# Covering an aromatic patch ringed with charge

How does a small protein hold on to a surface that is greasy in the middle and charged at the edges? The target is a CarD family transcriptional regulator from Eubacteriales; proteins of this family are known for binding bacterial RNA polymerase. On one helix, the target shows two large aromatic side chains, Trp84 and Tyr88, followed by Lys89, Met92 and Arg96. Nearby lie Lys117 to Lys125, a stretch rich in polar groups, and a strand edge around Thr44 to Leu46. A binder must cover the rings without leaving polar groups stranded.

The starting binder has 64 residues. Its helix 1 and helix 3 lie against the aromatic patch, and its final strand pairs with the target's strand edge. The structures are models, and every effect on binding described here is calculated from them, not observed at the bench.

Target sequence: MYTVGEKVAHPMHGAGVIEQILPREEGGKERLFYLLRLCVGSMTLLLPCDSCGAVGLRPTVSREEAQNLLDSLEEIPVCQEGNWNQRYKDNMQRIRSGDLEQVAVVIRSLRRRDGQKNLSTGERKMLSSAKKILVSELSLVLEQDYGQIEHIVEKTLV

Starting binder sequence: SEDEIKHKIGDKLVELIYKNRFTKTLEELIEIGKKEFPDYPDFVVDYINLMYDLIRGPKYVINQ

Computed backbone of the complex, before any changes:
């Protein structure tokens, strides 16, 4: 169970802060919801408290872990093993892993491939989502401007 | 090659999900995809399940 003010990461929408825990009536019964303010944009999500495990919500990494990753982005490997079918499965598994280093691998690998040939629409969506996930969590944890972190990631993970 | 065929099917499945994201359920999209690409049913199931949430977006959103 998360508390108000806790920094969390949504597996598909990125990092944010638990702003409130509210009761709401749903289907004639009261249910508790987190009001999650995402780091990016002006989006706020309502998530049932009893569904967060199934959604894959997790605490953010520590400040030290975030800084170490940011400082070592140049060392992120490229993983392009296998054919297209194997690569999309591997990439989605890395995104869903909750490991930011694995998310960074996806970003660099897709950026490298885009330089070799055009990405598919699905691959571009994967790349866009992976960047949002990584940048929002690093920005939130390190308390640095989203655009500044985004620029570092775009410059380095290629 | 089979991989190239799956790649092309995957792009069509992305289009299918996107065009129908507000009118069809995940299960309905899977059935439509299997009917359209009957030679690759396991790929259709796997790919749609992986990509559905990515393309559709969140179900509960409050704008500020």
């Amino acid at each position: 169970m998360y508390t108000v003010g806790e920094k969390v990461a949504h597996p598909m929408h990125g990092a944010g802060v638990i702003e409130q825990i509210l009761p709401r009536e749903e289907g004639g019964k009261e249910r508790l919801f987190y009001l999650l303010r995402l780091c990016v944009g002006s989006m706020t999500l309502l998530l049932p408290c009893d569904s967060c495990g199934a959604v894959g919500l997790r605490p953010t990494v520590s400040r030290e872990e975030a800084q170490n990753l940011l400082d070592s982005l140049e060392e992120i490997p490229v993983c392009q093993e296998g054919n297209w079918n194997q690569r999309y499965k591997d990439n989605m598994q890395r995104i869903r892993s909750g490991d930011l280093e694995q998310v960074a691998v996806v970003i660099r690998s897709l950026r490298r491939r885009d330089g070799q040939k055009n990405l598919s629409t699905g691959e571009r969506k994967m790349l866009s989502s992976a960047k949002k996930i990584l940048v929002s969590e690093l920005s939130l944890v390190l308390e640095q401007d989203y655009g500044q972190i985004e620029h570092i990631v775009e410059k380095t993970l290629v | 090659s089979e991989d190239e065929i799956k790649h092309k099917i995957g792009d069509k499945l992305v289009e299918l999900i996107y065009k129908n994201r507000f009118t069809k359920t995940l299960e309905e999209l899977i059935e439509i995809g299997k009917k359209e690409f009957p030679d690759y049913p396991d790929f259709v199931v796997d790919y749609i399940n992986l990509m559905y949430d990515l393309i559709r977006g969140p179900k509960y959103v409050i704008n500020q």

## 1. Aspartate 3 to proline

What happens when the binder's Asp3, near the start of helix 1, becomes proline? The substitution is predicted to weaken binding by a wide margin, so the baseline stays as it is. Asp3 hydrogen-bonds to the target's Asn83 and to the backbone of Trp84 and Asn85, and it also packs against Asn83 and Trp84. Pro3 keeps only the contact with Asn83. The likely reason is that proline's side chain has no polar group to replace those hydrogen bonds. New contacts elsewhere, including a salt bridge from the binder's Asp46 to the target's Lys89, do not make up for it.

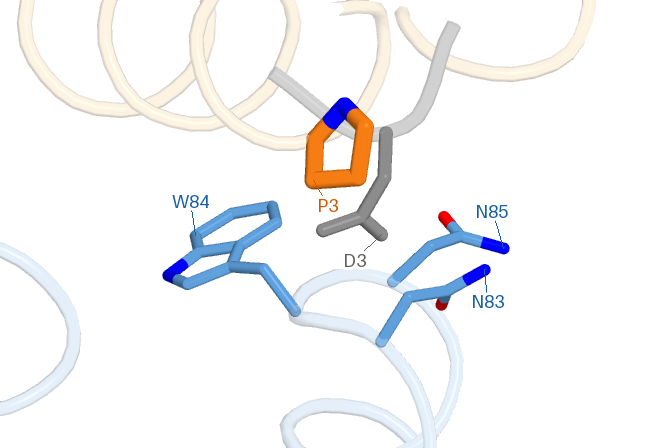
Aspartate 3 to proline, with the old side chain in gray, the new one in orange and the target's Asn83, Trp84 and Asn85 in blue. These views use one predicted model apiece and draw its polar contacts as dashes; some don't hold up in repeat predictions, and the text doesn't count them.

## 2. Histidine 7 to threonine

One turn further along helix 1, His7 rests on the target's Trp84. Can threonine do the same job? Binding is predicted to weaken, and the baseline is kept. Thr7 gains a hydrogen bond to Trp84 but no longer packs against it, perhaps because it is smaller and has no ring. The binder's Lys6 moves onto Trp84 instead, while Asp3 loses hydrogen bonds to Asn83 and the backbone of Asn85, and Phe43 loses Tyr88.

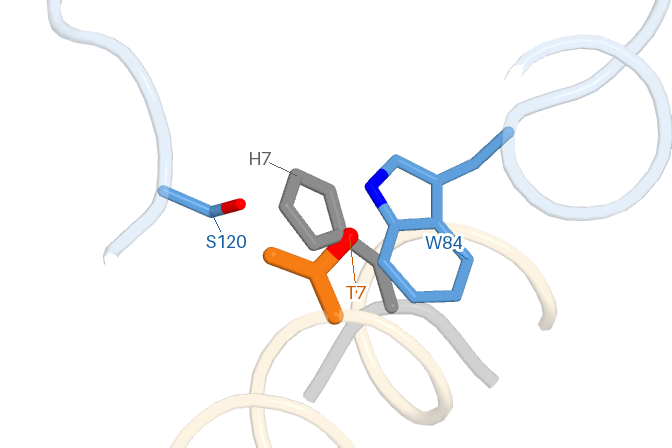
Histidine 7 to threonine, beside the target's Trp84 and Ser120.

## 3. Phenylalanine 43 to methionine

Phe43, on helix 3, touches both of the target's large rings, Trp84 and Tyr88. Would a flexible, greasy methionine serve as well? This design is predicted to weaken binding, and the baseline holds. Met43 still packs on Trp84 but loses Tyr88. A plausible reading is that methionine, though hydrophobic, lacks the aromatic face that suits this pair. Contacts on helix 1 shift too: His7 leaves Trp84, and Asp3 gives up two of its hydrogen bonds.

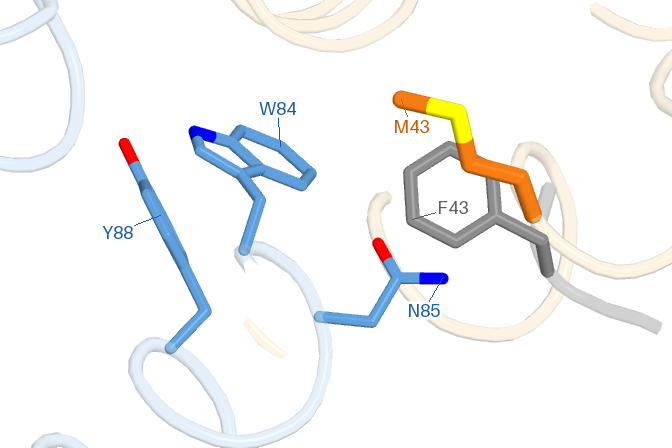
Phenylalanine 43 to methionine, near the target's Trp84, Asn85 and Tyr88.

## 4. Phenylalanine 43 to methionine with tyrosine 47 to asparagine

What if that methionine arrives together with a change one turn along, where Tyr47 also packs on Trp84 and Tyr88? The pair is predicted to weaken binding, and the baseline is unchanged. Met43 again keeps Trp84 and loses Tyr88. Asn47 does the reverse, keeping Tyr88 and losing Trp84, while adding a hydrogen bond to the target's Asn85. Asparagine is small and polar, so it probably covers the rings less well, but this design cannot separate its share from methionine's.

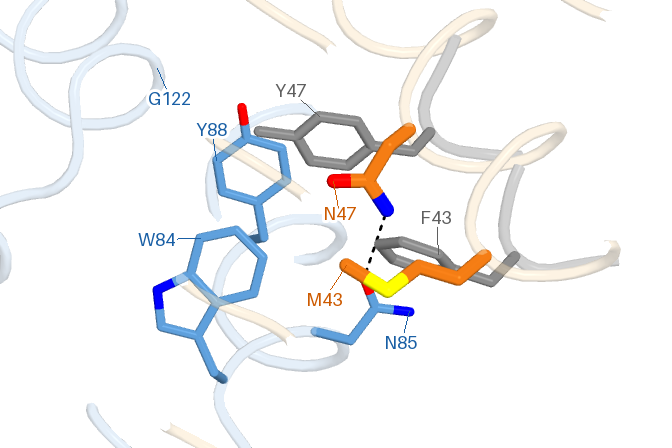
Phenylalanine 43 to methionine and tyrosine 47 to asparagine, with the target's Trp84, Asn85, Tyr88 and Gly122.

## 5. Phenylalanine 43 to isoleucine

Suppose position 43 stays hydrophobic but takes a compact, branched side chain. Does isoleucine hold the patch? It is predicted to weaken binding greatly, and the baseline remains. The model does not place this variant reliably, so no new contacts can be read from it. What can be said is that isoleucine, like methionine, has no ring to offer Trp84 and Tyr88, which may be part of the cost.

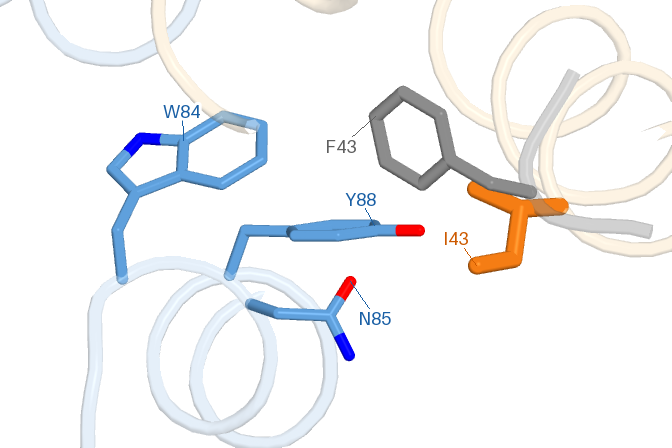
Phenylalanine 43 to isoleucine, laid onto the earlier design's pose, with the target's Trp84, Asn85 and Tyr88.

## 6. Phenylalanine 43 to glutamate

And if the same position carries a negative charge? With glutamate, predicted binding weakens by a large amount, and the baseline stands. Glu43 loses both Trp84 and Tyr88 and makes only a marginal contact with the target's Asn85. A charged group is presumably a poor partner for two aromatic side chains. The binder's Lys6 and Asp46 pick up packing on Trp84 and Lys89, yet Asp3 loses much of its hold on Asn83 and Trp84.

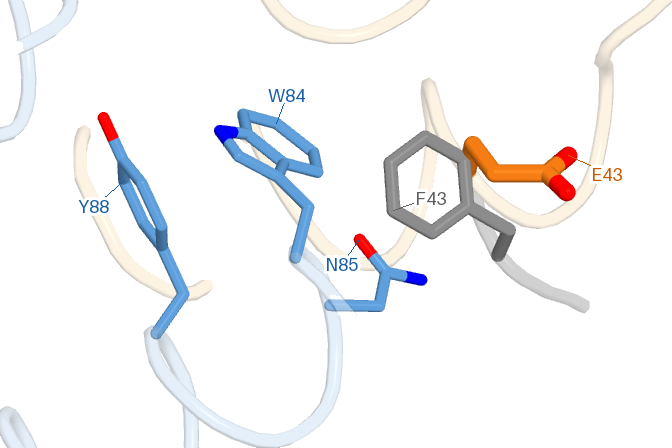
Phenylalanine 43 to glutamate, near the target's Trp84, Asn85 and Tyr88.

## 7. Tyrosine 47 to serine

How much does the ring at position 47, in the middle of the helix 3 contact, matter? Replacing it with serine is predicted to weaken binding severely, and the baseline does not move. Tyr47 packs on the target's Trp84 and Tyr88; for Ser47 the model gives no dependable placement, so its contacts remain unknown. Serine is tiny and polar, and would be expected to leave much of that aromatic surface uncovered.

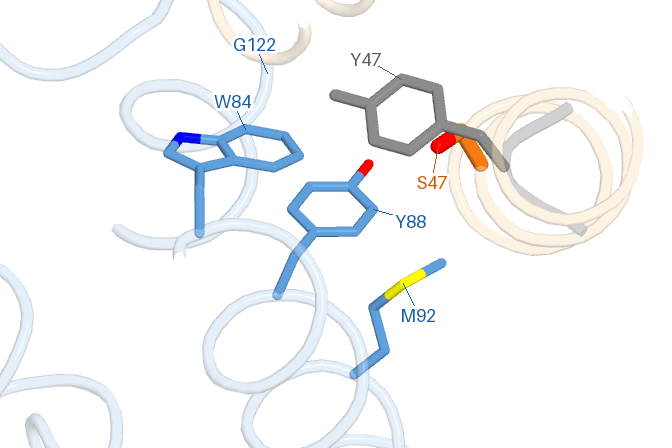
Tyrosine 47 to serine, with the target's Trp84, Tyr88, Met92 and Gly122.

## 8. Aspartate 3 to tyrosine

The target is rich in aromatics here, so could a ring at position 3 be useful? Tyrosine in place of Asp3 is predicted to weaken binding by a large margin, leaving the baseline in place. Asp3 reaches Asn83 and the backbone of Trp84 and Asn85 through hydrogen bonds. Tyr3 has no trustworthy pose, so its fate is unclear, but a bulky ring is unlikely to reproduce what a small, charged side chain does there.

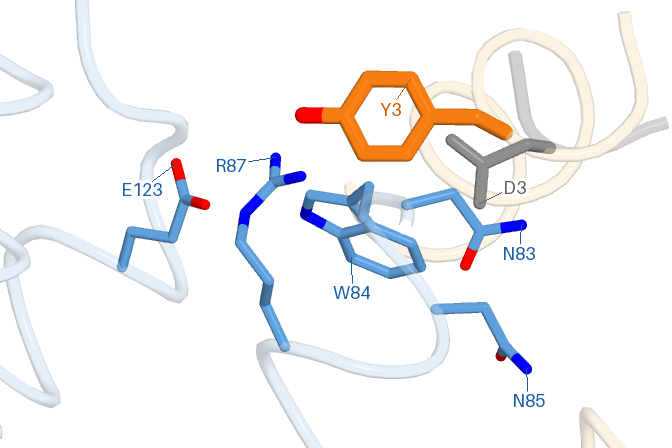
Aspartate 3 to tyrosine, laid onto the earlier design's pose, with the target's Asn83, Trp84, Asn85, Arg87 and Glu123.

## 9. Tyrosine 47 to phenylalanine

What if position 47 keeps its ring and drops only the hydroxyl? Here the design is predicted to strengthen binding, and it becomes the new baseline. Phe47 packs on the target's Trp84 and Tyr88, just as Tyr47 does. The hydroxyl has no listed hydrogen bond to the target, so removing it probably costs little on a greasy surface. Neighbors on helix 3 also gain contacts: Leu50 with Lys89, Met51 with Tyr88 and Leu54 with Met92.

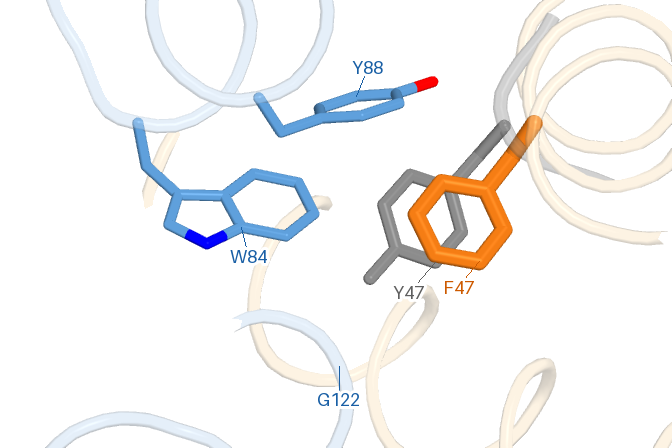
Tyrosine 47 to phenylalanine, beside the target's Trp84, Tyr88 and Gly122.

## 10. Leucine 50 to isoleucine

Leucine and isoleucine have the same atoms in a different arrangement. Does the swap matter at position 50 on helix 3? Binding is predicted to weaken greatly, and the baseline stays. Yet Ile50 matches Leu50 contact for contact, packing on the target's Lys89 and Met92 while its backbone hydrogen-bonds to Arg96. The recorded losses are far away, at Asp3, which gives up Asn83, Trp84 and Asn85. Nothing at position 50 itself explains so large a drop.

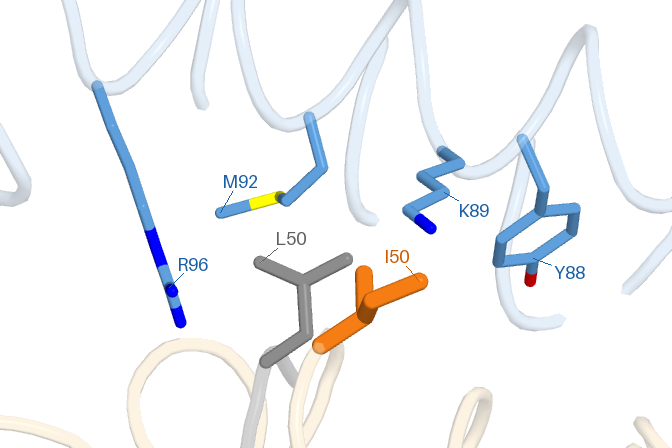
Leucine 50 to isoleucine, near the target's Tyr88, Lys89, Met92 and Arg96.

## 11. Histidine 7 to arginine with glycine 10 to serine

Now two substitutions go into helix 1, facing the target's Trp84 and the loop after Lys117. What do a longer, charged residue at 7 and a small polar one at 10 bring? Together they are predicted to strengthen binding, and this design becomes the baseline. Arg7 packs on Trp84 and Ser120 and hydrogen-bonds to the backbone of Asn118, perhaps because it is long enough to reach both areas. It also sits close to Lys117, a like charge. Ser10 packs on Trp84, which Gly10 hardly meets. Asp11 gains hydrogen bonds to Thr121, while Asp3 loses two of its own and Phe47 loses Trp84. The two substitutions' shares cannot be told apart.

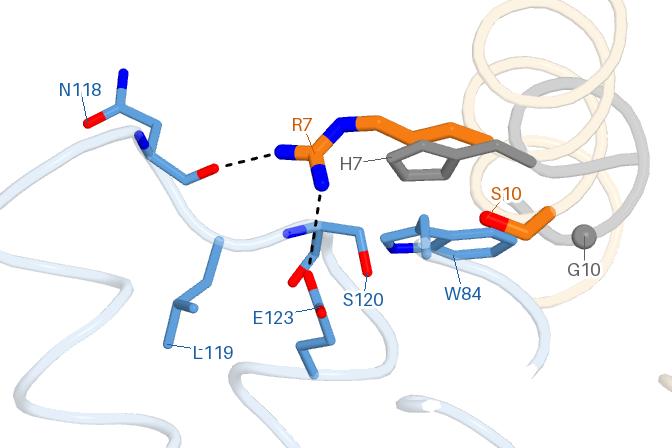
Histidine 7 to arginine and glycine 10 to serine, with the target's Trp84, Asn118, Leu119, Ser120 and Glu123.

## 12. Leucine 50 to isoleucine, on the new baseline

Does the same swap give the same answer once helix 1 has changed? It does not: this time it is predicted to strengthen binding, and the design is the new baseline. Position 50 again keeps all its contacts, with the target's Tyr88, Lys89 and Met92 and, through its backbone, Arg96. The gains lie around it: Phe43 packs on Tyr88, Asp46 packs on Lys89, and the backbone of Phe47 hydrogen-bonds to Tyr88. The reversal may reflect the changed surroundings or uncertainty in the prediction; the contacts do not settle which.

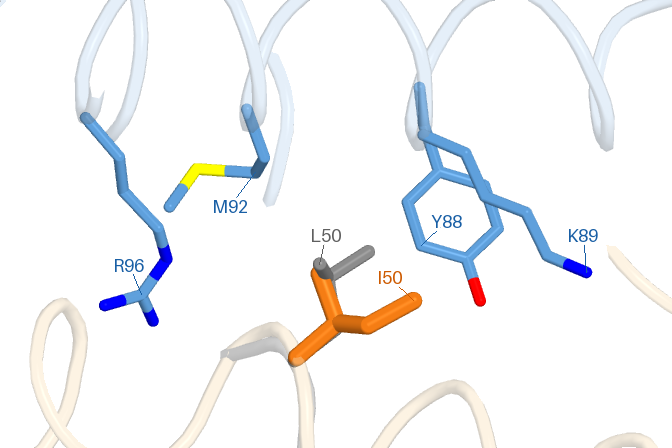
Leucine 50 to isoleucine on the later baseline, with the target's Tyr88, Lys89, Met92 and Arg96.

## 13. Phenylalanine 47 to leucine

Is greasiness alone enough at position 47, or does the ring count? Leucine there is predicted to weaken binding by a wide margin, so the baseline is retained. Leu47 still packs on the target's Trp84 and Tyr88, but the backbone hydrogen bond to Tyr88 is gone. Phe43 also loses Tyr88, and Met51 loses Met92. The missing aromatic ring is a reasonable suspect, since leucine is hydrophobic too.

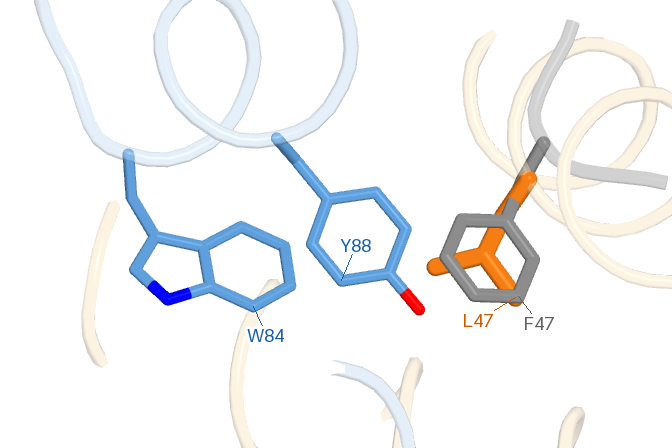
Phenylalanine 47 to leucine, near the target's Trp84 and Tyr88.

## 14. Methionine 51 to leucine

Met51, on helix 3, packs on the target's Tyr88, Met92 and Gly122. Can leucine cover the same ground? The substitution is predicted to weaken binding greatly, and the baseline stays. Leu51 keeps only Tyr88, plausibly because its side chain is shorter than methionine's. The neighborhood loosens as well: Phe43 loses its packing on Tyr88, and the backbone hydrogen bonds from Phe47 to Tyr88 and from Ile50 to Arg96 disappear.

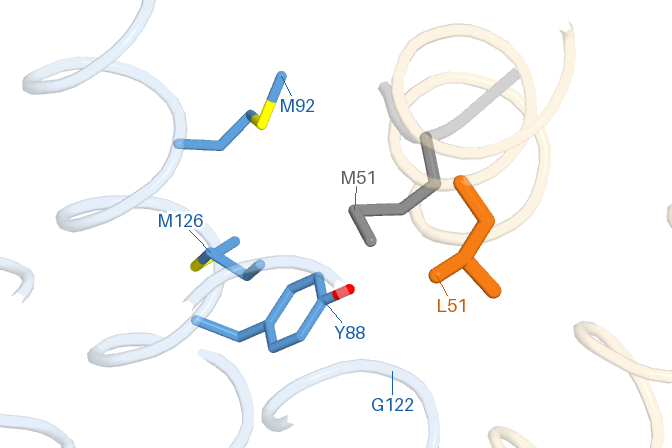
Methionine 51 to leucine, with the target's Tyr88, Met92, Gly122 and Met126.

## 15. Isoleucine 50 to tryptophan

If rings work well against this patch, why not add the largest one at position 50? Tryptophan is predicted to weaken binding by a large amount, and the baseline is kept. Trp50 packs on the target's Met92 and Arg96 but loses Tyr88, Lys89 and the backbone hydrogen bond to Arg96. Its bulk is the probable problem. Phe43 and Asp46 also lose their packing on Tyr88 and Lys89.

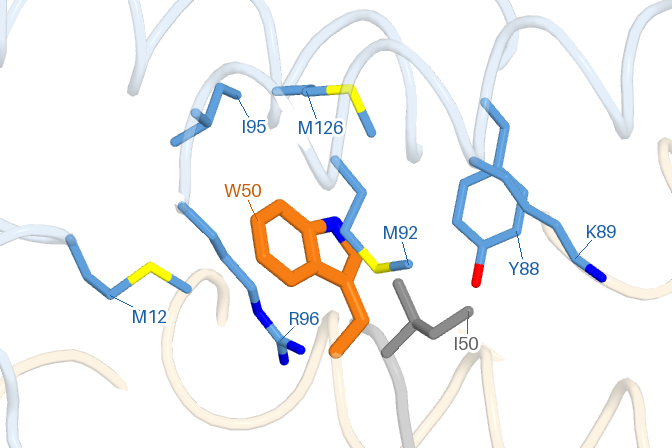
Isoleucine 50 to tryptophan, near the target's Met12, Tyr88, Lys89, Met92, Ile95, Arg96 and Met126.

## 16. Glutamate 4 to leucine with tyrosine 60 to phenylalanine

What of the interface's margins, with Glu4 on helix 1 and Tyr60 on the final strand? Changing both leaves predicted binding about the same, and the baseline is not replaced. Glu4 only grazes the target's Lys117, and Leu4 has no steady contact. Phe60 keeps the backbone pairing with Leu46 but loses the packing on it. Asp3 regains a hydrogen bond to Asn83, while Asp46 loses Lys89. With gains and losses mixed, the contacts do not show whether one substitution offsets the other.

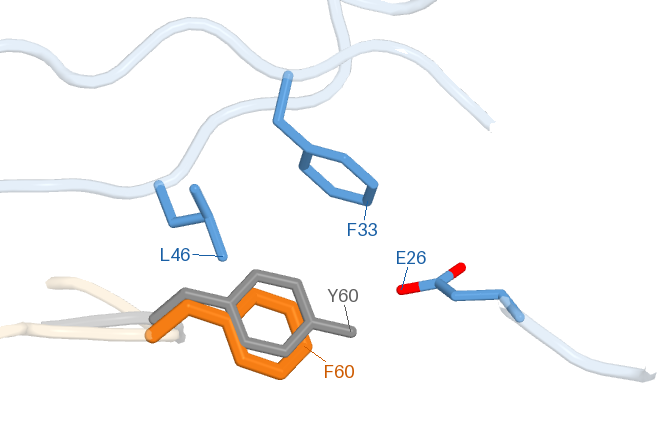
Tyrosine 60 to phenylalanine, with the target's Glu26, Phe33 and Leu46.

## The design that stands

Which design is best overall? It is the baseline set by the second leucine 50 to isoleucine substitution, which also carries Arg7, Ser10 and Phe47. Compared with the starting binder, it is predicted to bind far more strongly.

Final binder sequence: SEDEIKRKISDKLVELIYKNRFTKTLEELIEIGKKEFPDYPDFVVDFINIMYDLIRGPKYVINQ

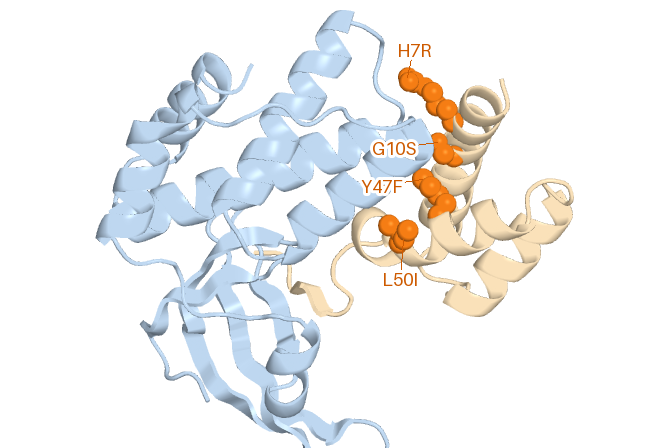
The whole final complex, with the target in pale blue, the binder in pale orange and the side chains that differ from the start as orange spheres.

## What this target wants from a binder

The predictions favor an aromatic core on helix 3, set against the target's Trp84 and Tyr88. Position 43 wants phenylalanine: methionine, isoleucine and glutamate all fare worse. Position 47 also wants a ring, preferably phenylalanine without tyrosine's hydroxyl; serine and leucine are both costly there. Position 51 favors methionine over leucine.

Position 50 calls for a mid-sized hydrophobic residue and not tryptophan. Isoleucine helps in one setting and hurts in another, so that choice deserves retesting whenever its surroundings change.

On helix 1, position 3 favors aspartate over proline or tyrosine, although its hydrogen bonds vary from model to model. Arginine at 7 and serine at 10 look favorable as a pair, with their separate worth unknown; threonine at 7 does not. The final strand pairs with the target through its backbone, and the one test there, made alongside a change at position 4, shows no clear preference.

What should a designer avoid? Above all, charge or small polar groups facing the two rings, and excess bulk beside Met92. It also pays to look beyond the substituted residue, because several of these predicted effects come with shifts elsewhere in the interface.